The target is a translation initiation factor from Planctomycetota.

Target sequence: MSRLFAGTEWDQPPQCERCGLFEEECKCPPSTEKAAAKPLASPSSQTARVAVEKRKRGKLMTVVRGLSAAENDLPALLTQLKNCCGAGGTVKEEQIEIQGDHLERIRQMLADMGYRLK

Starting antibody Fv, numbered sequentially along each chain: VH: EVQLVQSGAEVKKPGESLKISCKGSGYIFTKDFLGWVRQMPGKGLEWMGDIVPSSGNPTYSEKFKVQVTISADKSISTAYLQWSSLKASDTAMYYCARLYHNGEILSPNGLDYWGQGTLVTVSS VL: DIVMTQTPLSLSVTPGQPASISCRSSQSLLGGNGNINLHWYLQKPGQSPQLLIYKVSNRASGVPDRFSGSGSGTDFTLKISRVEAEDVGVYYCSQYYMFIGTFGQGTKVEIK

Predicted starting complex, target first:
């Protein structure tokens, strides 16, 4: 894509303040810009609640409650929990749901990350 | 008094199936995880995966994820390691070991009790 | 997977002399709860492995106090203050973080 002012002094596109590359070459995630970054709270300041719930056709779900989307990256946490449990899952109404009975593993993972548990 | 007793040595041919066992006693089998470790002849220890006996849900290291199946029967305090089709490269000593957890929140204190090992030999 | 690297891979030690084994991880083993799930095992010739040290510095039951562990972050050390003939074997460090365990390559300890 050509620029109207190519080769002039103000032909200098903005540079990424993090990596130093021009913005058109920058691969830094957008969340590193000064736009509203999502503040995350320390796990140690939060309490998670984990329970196993029976769903339709007797299927079990392990449900994590007490972790708000404002304080946590719930999609990232879901990905970690799914990968370690080898199971599917989803985020639903600020709750993480993992298929199957993974109570012991999920409680231990959250404790290892620093969350308090109830 | 915690004991993990493994099934006896096996001599198999490539392509055959195999299921080896590890029976736990002297502790509440469902309160702790149980891991499997491979040691190829003359080589070091390799983590294969573990299982939560109460739920029967295994976790595997990436290397072994499609090669073996880890299972348990909590009614007889026994865990299993299973191949659907053995290869010569599966020739190794296989250990089971307890990951002491005691149903608590804290991470296990390592592999505190080990089985005697099951030697699996796969040759033509 | 977290790679655990031991040095040296082999030690030949005069009885009564100290020995030191280094273990380095490819990333920090510090959990968000402050725990470090770094453990040490000994496999004596012809035997199953046995736990020596758990969570960096805690001796397992029955392990003599001549064995000690230390370290933080990615750099860990097992020390034997006075090597005895019964200490011959292969020493492994391991980590178990988020249910994904790995072992170091092992350090063979022999008596000169």
């Amino acid at each position: 894509m050509s620029r109207l002012f190519a080769g002039t002094e103000w032909d200098q596109p903005p540079q990424c303040e993090r990596c130093g590359l021009f913005e058109e070459e920058c691969k830094c995630p957008p969340s590193t810009e000064k736009a509203a970054a999502k503040p995350l709270a320390s796990p140690s300041s939060q309490t998670a609640r984990v329970a196993v719930e029976k769903r339709k056709r007797g299927k079990l779900m392990t449900v994590v409650r007490g972790l708000s989307a404002a304080e946590n990256d719930l999609p990232a946490l879901l990905t970690q929990l799914k990968n370690c449990c080898g199971a599917g899952g989803t985020v639903k109404e600020e709750q993480i749901e993992i298929q199957g009975d993974h109570l012991e593993r999920i409680r231990q993972m959250l404790a290892d990350m620093g969350y308090r548990l109830k | 008094e915690v004991q993990l007793v493994q099934s006896g040595a096996e001599v198999k041919k490539p392509g055959e199936s195999l299921k080896i066992s590890c029976k736990g006693s002297g502790y509440i089998f469902t309160k702790d995880f149980l891991g499997w470790v491979r040691q190829m002849p003359g080589k070091g220890l390799e983590w294969m995966g573990d299982i939560v006996p109460s739920s029967g849900n295994p976790t595997y290291s990436e290397k072994f994820k499609v090669q073996v199946t880890i299972s348990a029967d909590k009614s007889i305090s026994t865990a299993y390691l299973q191949w659907s089709s053995l290869k010569a490269s599966d020739t190794a000593m296989y250990y089971c070991a307890r990951l002491y957890h005691n149903g608590e929140i804290l991470s296990p204190n390592g592999l505190d009790y080990w089985g005697q090992g099951t030697l699996v030999t796969v040759s033509s | 997977d977290i790679v655990m690297t031991q040095t040296p891979l082999s030690l030949s030690v005069t009885p009564g002399q100290p020995a030191s084994i280094s273990c380095r991880s490819s990333q920090s083993l510090l959990g968000g709860n402050g725990n470090i799930n770094l453990h040490w095992y000994l496999q004596k010739p012809g035997q199953s492995p046995q736990l020596l040290i758990y969570k960096v510095s805690n001796r397992a039951s029955g392990v003599p106090d001549r064995f000690s562990g230390s370290g933080s972050g990615t750099d860990f050390t097992l020390k034997i203050s006075r090597v005895e003939a019964e200490d011959v074997g292969v020493y492994y460090c391991s980590q178990y973080y988020m249910f994904i365990g790995t072992f170091g390559q092992g350090t063979k300890v022999e008596i000169k």

All structures and changes in binding described here are computed predictions, and none has been checked by experiment.

## Step 1: light F99M

Light F99M, in CDR-L3, is predicted to strengthen binding over the starting design, our first reference. Light Phe99 rests against Gln108 and Met109 on a target helix. Methionine keeps both contacts and also reaches target Cys84 and Arg105, so a flexible, unbranched side chain probably fits here better than a rigid ring. Elsewhere, heavy Leu106 gains contact with target Ala111, while heavy Thr59 loses a hydrogen bond to the target Cys84 backbone. This variant becomes the reference.

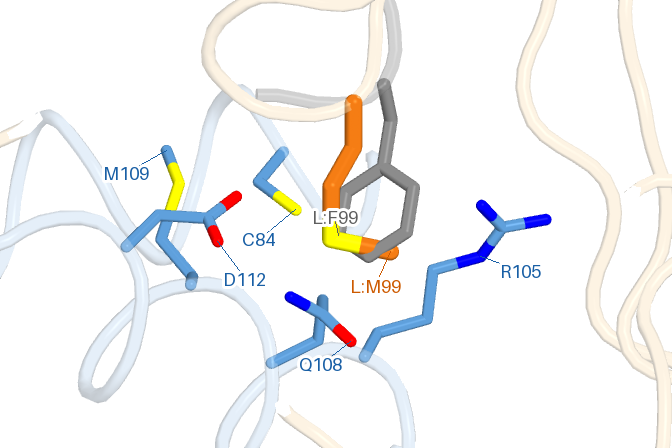
Light F99M beside target Cys84, Arg105, Gln108 and Met109, with the old side chain gray, the new one orange and target residues blue. Dashes in these pictures mark polar contacts in a single prediction; the description keeps to bonds found in a majority of the models.

## Step 2: light G32A and N33D

Together, light G32A and N33D in CDR-L1 give a large predicted loss. In the reference, light Gly32 and target Asp112 share a backbone hydrogen bond. Light Asn33 bonds to the target Ala111 backbone and lies against Ala111 and Asp112. The variant cannot be placed reliably on the target, so its contacts are unknown. Alanine may restrict the loop, and aspartate may repel target Asp112, but their effects cannot be separated. Neither mutation is kept.

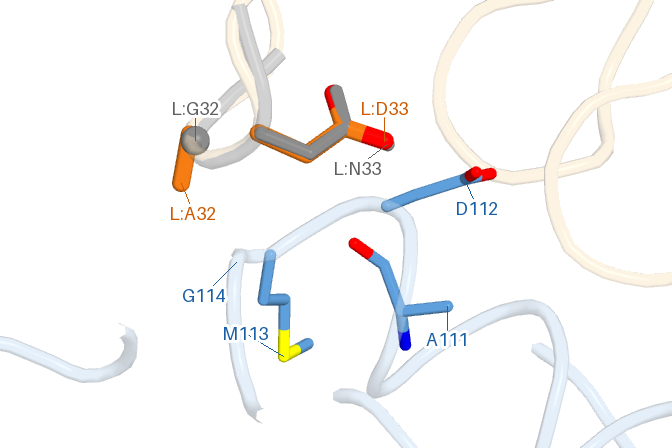
Light G32A and N33D, overlaid on the reference pose near target Ala111, Asp112, Met113 and Gly114.

## Step 3: heavy N57R

Heavy N57R, in CDR-H2, is expected to reduce affinity. Arginine preserves the contact with target His102 and the bond from its own backbone to target Arg105, but loses asparagine's hydrogen bond to the target Asp101 backbone. Its long side chain seems poorly suited to such a short-range polar contact. The reference stands.

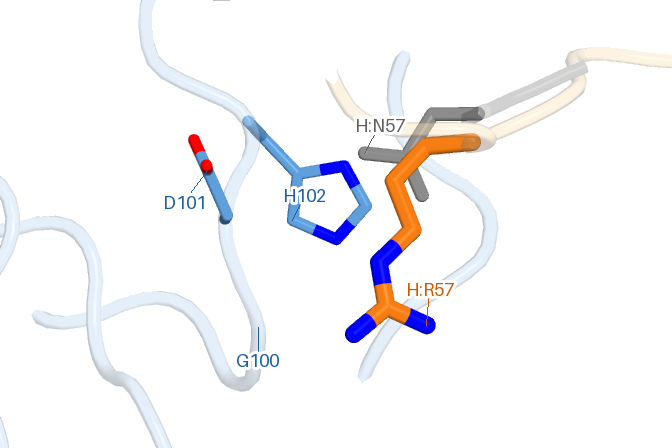
Heavy N57R with target Gly100, Asp101 and His102.

## Step 4: light G32T

With light G32T, the antibody is predicted to bind much worse. No dependable bound structure emerges, leaving the fate of the backbone bond to target Asp112 uncertain. Glycine allows backbone angles that are difficult for a β-branched residue such as threonine, and CDR-L1 may need that freedom. Glycine stays.

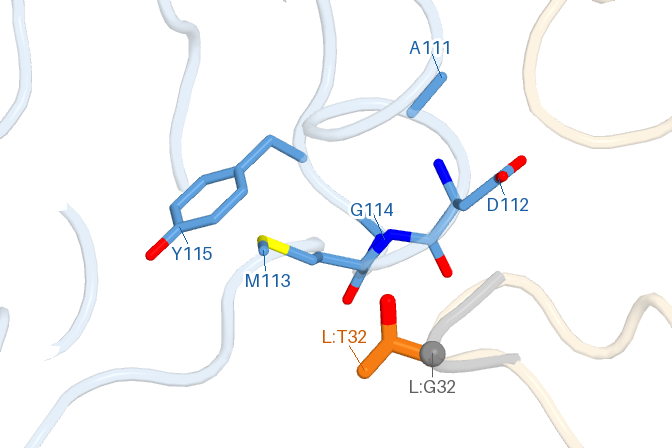
Light G32T, superimposed on the reference pose beside target Ala111 through Tyr115.

## Step 5: light G31L

Light G31L is expected to enhance affinity. Light Gly31 only grazes target Asp112, whereas leucine settles against it. Even a charged residue offers carbon atoms for packing, and the added contact plausibly explains the gain. Neighbouring glycines can thus differ greatly in what they tolerate. The mutation joins light F99M in the reference.

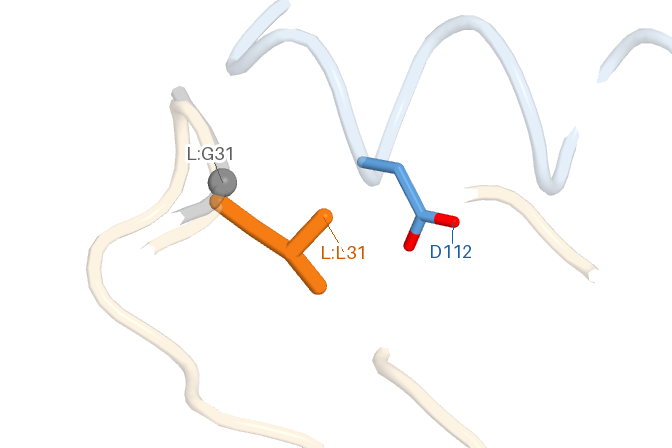
Light G31L next to target Asp112.

## Step 6: light M99F

Restoring the original residue with light M99F is predicted to weaken binding sharply. Both side chains touch target Arg105, Gln108 and Met109, but the surroundings change. Heavy Phe33 and Thr59 lose their packing against target Arg105, and heavy Asn57 loses a hydrogen bond to target His102, although the heavy Leu106 backbone gains one to target Gln108. The ring may be disturbing the fit of the nearby heavy chain. Methionine is retained.

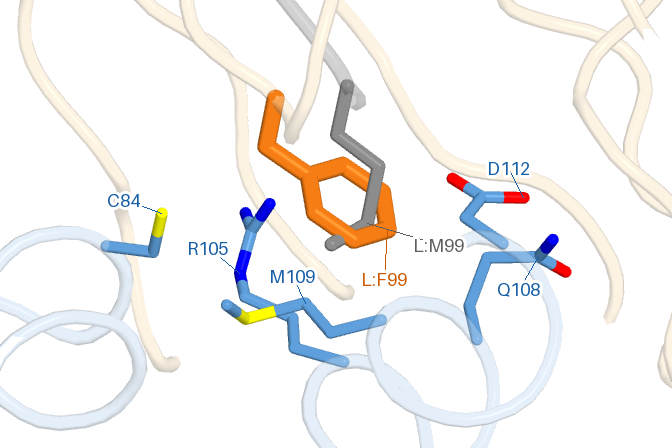
Light M99F among target Cys84, Arg105, Gln108, Met109 and Asp112.

## Step 7: heavy N57S and P108L

The pair heavy N57S and P108L brings a predicted gain. Heavy Ser57 gives up the bond to the target Asp101 backbone, but keeps those to target His102 and Arg105. It also packs against His102 and adds a side-chain hydrogen bond to Arg105. The Asp101 bond lost in step 3 therefore appears replaceable.

In CDR-H3, heavy Leu108 sits against target Gln108, which proline scarcely reaches. Heavy Thr59 regains its bond to the target Cys84 backbone, and light Met99 its contact with that residue, while heavy Phe33 and the heavy Asp50 backbone lose contacts with target Arg105. Either mutation or both could be responsible, and both enter the reference.

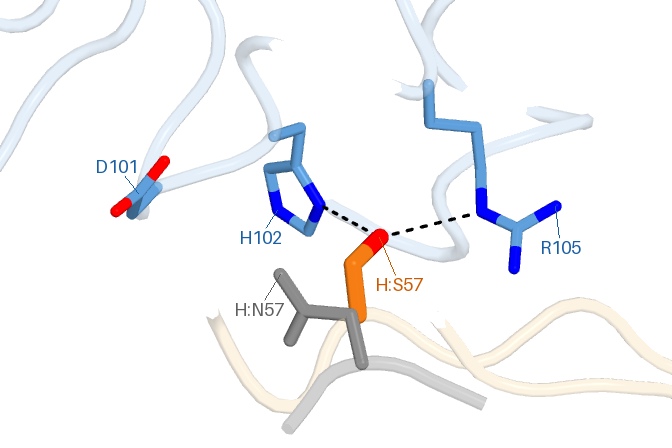
Heavy N57S with target Asp101, His102 and Arg105.

## Step 8: light Y96P

A large predicted loss follows light Y96P in CDR-L3. Tyrosine only brushes target Arg105 and proline makes no stable target contact, so direct interactions explain little. Proline removes an aromatic ring and constrains the backbone, which may reshape the loop. Consistent with this, light Met99 loses contact with target Gln108. Heavy Ser57 also stops packing against target His102, and light Asn33 shifts its packing from target Ala111 to Asp112. The mutation is dropped.

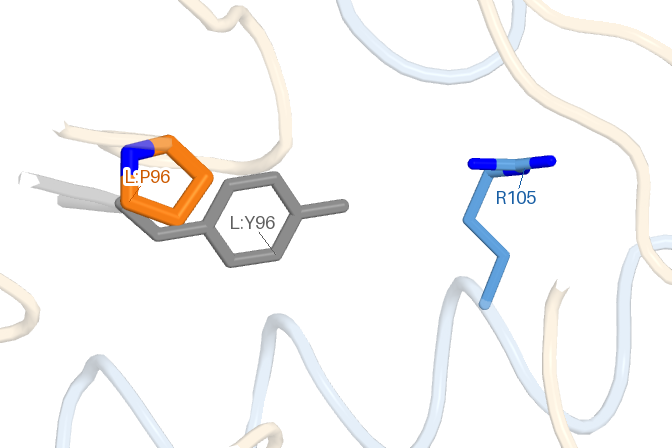
Light Y96P near target Arg105.

## Step 9: heavy D50R

Heavy D50R, in CDR-H2, is expected to reduce affinity greatly. Heavy Asp50 forms a salt bridge with target Arg105. The variant yields no trustworthy model of the complex, but the likely cause is charge reversal: it removes the bridge and could put two positive groups face to face. The reference keeps aspartate.

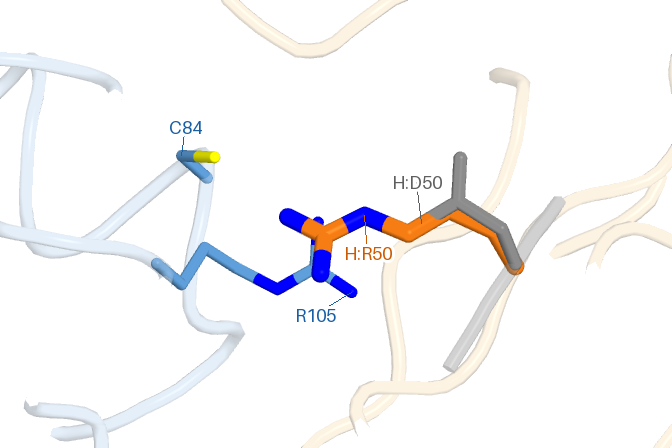
Heavy D50R, placed on the reference pose beside target Cys84 and Arg105.

## Step 10: heavy L106H

Heavy L106H, in CDR-H3, leaves predicted binding about the same. Leucine lies against target Arg107, Ala111 and Leu117, and its backbone bonds to target Gln108. Histidine holds no persistent contact with the target. The contacts do not explain why this costs so little. With no advantage to the change, leucine remains.

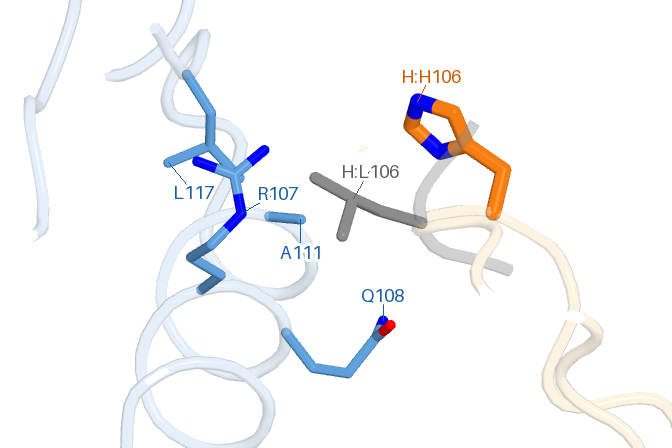
Heavy L106H with target Arg107, Gln108, Ala111 and Leu117.

## Step 11: heavy S107K

Little change in affinity is expected from heavy S107K. In the reference, this CDR-H3 serine makes only marginal contact with target Gln108, and lysine finds no lasting partner. The added length and charge are probably accommodated in solvent. The reference is unchanged.

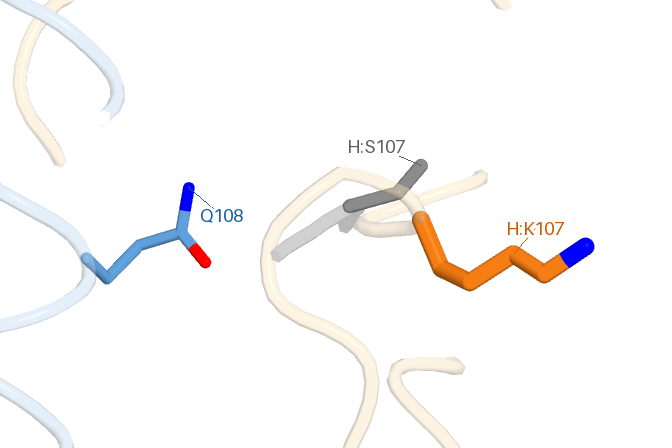
Heavy S107K near target Gln108.

## Step 12: light G32T

On the current reference, light G32T is again predicted to weaken binding severely. This time the complex can be modelled: threonine keeps the backbone bond to target Asp112 and adds contacts with target Met113 and Gly114. These contacts do not account for the loss. Loop strain or crowding is a reasonable inference, and would fit every variant that replaces light Gly32. The mutation is not kept.

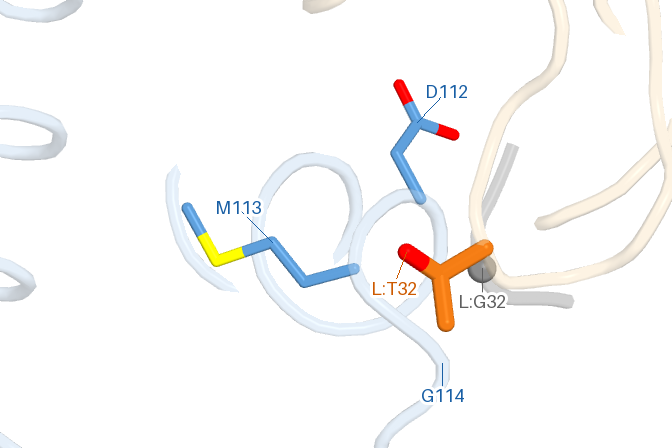
Light G32T beside target Asp112, Met113 and Gly114.

## Step 13: heavy P58T and light M99F

The variant combining heavy P58T with light M99F is predicted to bind far worse. At heavy position 58, in CDR-H2, both residues merely skim target Cys84, Cys85 and Arg105. Light Phe99 touches target Cys84, Arg105, Gln108 and Met109, just as methionine does. Heavy Val52 loses contact with target Arg105, while light Asn33 gains contacts with target Asp112.

Step 6 makes phenylalanine the likelier cause. Since it reaches target Cys84 here, methionine's advantage probably lies in its shape rather than in which residues it touches. Neither mutation is carried forward.

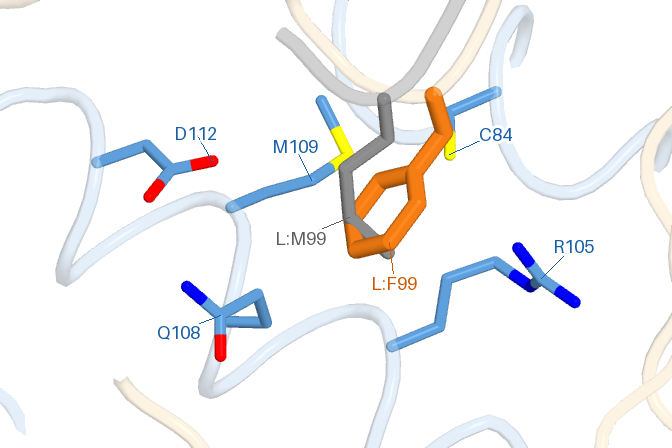
Light M99F with target Cys84, Arg105, Gln108, Met109 and Asp112.

## Step 14: heavy P58Y

Heavy P58Y is predicted to be roughly neutral for binding. Like proline, tyrosine has only glancing contact with target Cys84, Cys85 and Arg105, suggesting a tolerant position. The heavy Asp50 backbone gains a hydrogen bond to target Arg105. Heavy Val52 again loses contact with that arginine, so this loss alone is unlikely to explain step 13. Proline stays.

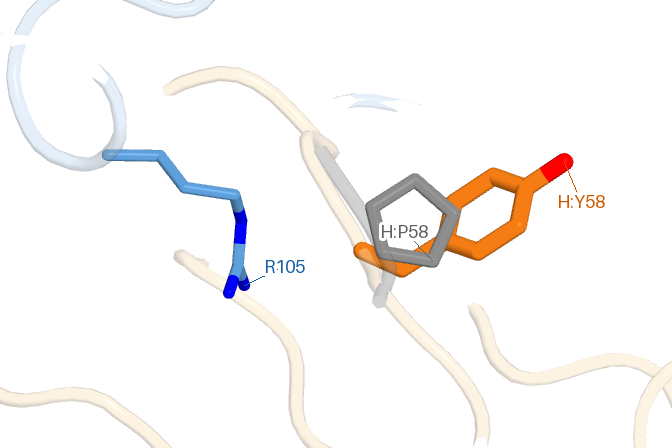
Heavy P58Y near target Arg105.

## The resulting design

The best design is the reference from step 7, carrying light G31L and F99M with heavy N57S and P108L. It is predicted to bind far better than the start, and its interface is modelled with confidence.

Final sequence: VH: EVQLVQSGAEVKKPGESLKISCKGSGYIFTKDFLGWVRQMPGKGLEWMGDIVPSSGSPTYSEKFKVQVTISADKSISTAYLQWSSLKASDTAMYYCARLYHNGEILSLNGLDYWGQGTLVTVSS VL: DIVMTQTPLSLSVTPGQPASISCRSSQSLLLGNGNINLHWYLQKPGQSPQLLIYKVSNRASGVPDRFSGSGSGTDFTLKISRVEAEDVGVYYCSQYYMMIGTFGQGTKVEIK

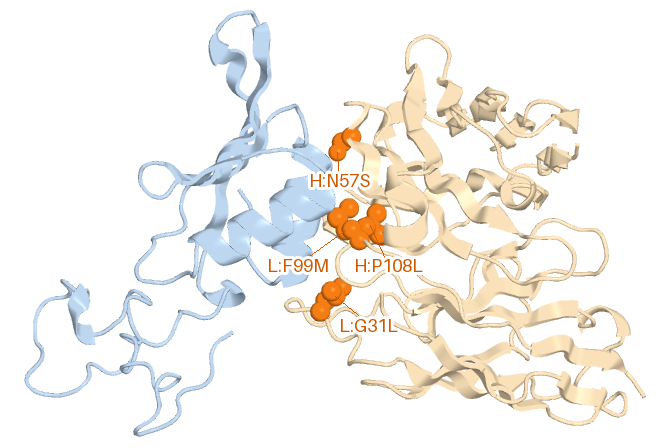
The whole final complex, with the target pale blue, the antibody pale orange and the side chains that differ from the start as orange spheres.

## What this target wants

The predictions favor a polar network around target Arg105: an acidic side chain at heavy 50, supported by the small hydroxyl-bearing heavy Ser57 and Thr59. Alongside it, they favor flexible methionine at light 99, lying across target Cys84, Arg105, Gln108 and Met109. Heavy Leu108 adds packing against target Gln108, though its benefit is seen only together with heavy Ser57.

Near the helix end at target Asp112, the favored arrangement is leucine at light 31 for packing and glycine at light 32 for a close backbone approach, with light Asn33 bonding to target Ala111. Heavy positions 58, 106 and 107 each accept a substitution without predicted benefit.

The predictions argue against arginine at heavy 50 or 57, phenylalanine at light 99, proline at light 96, threonine at light 32, and the light G32A and N33D pair.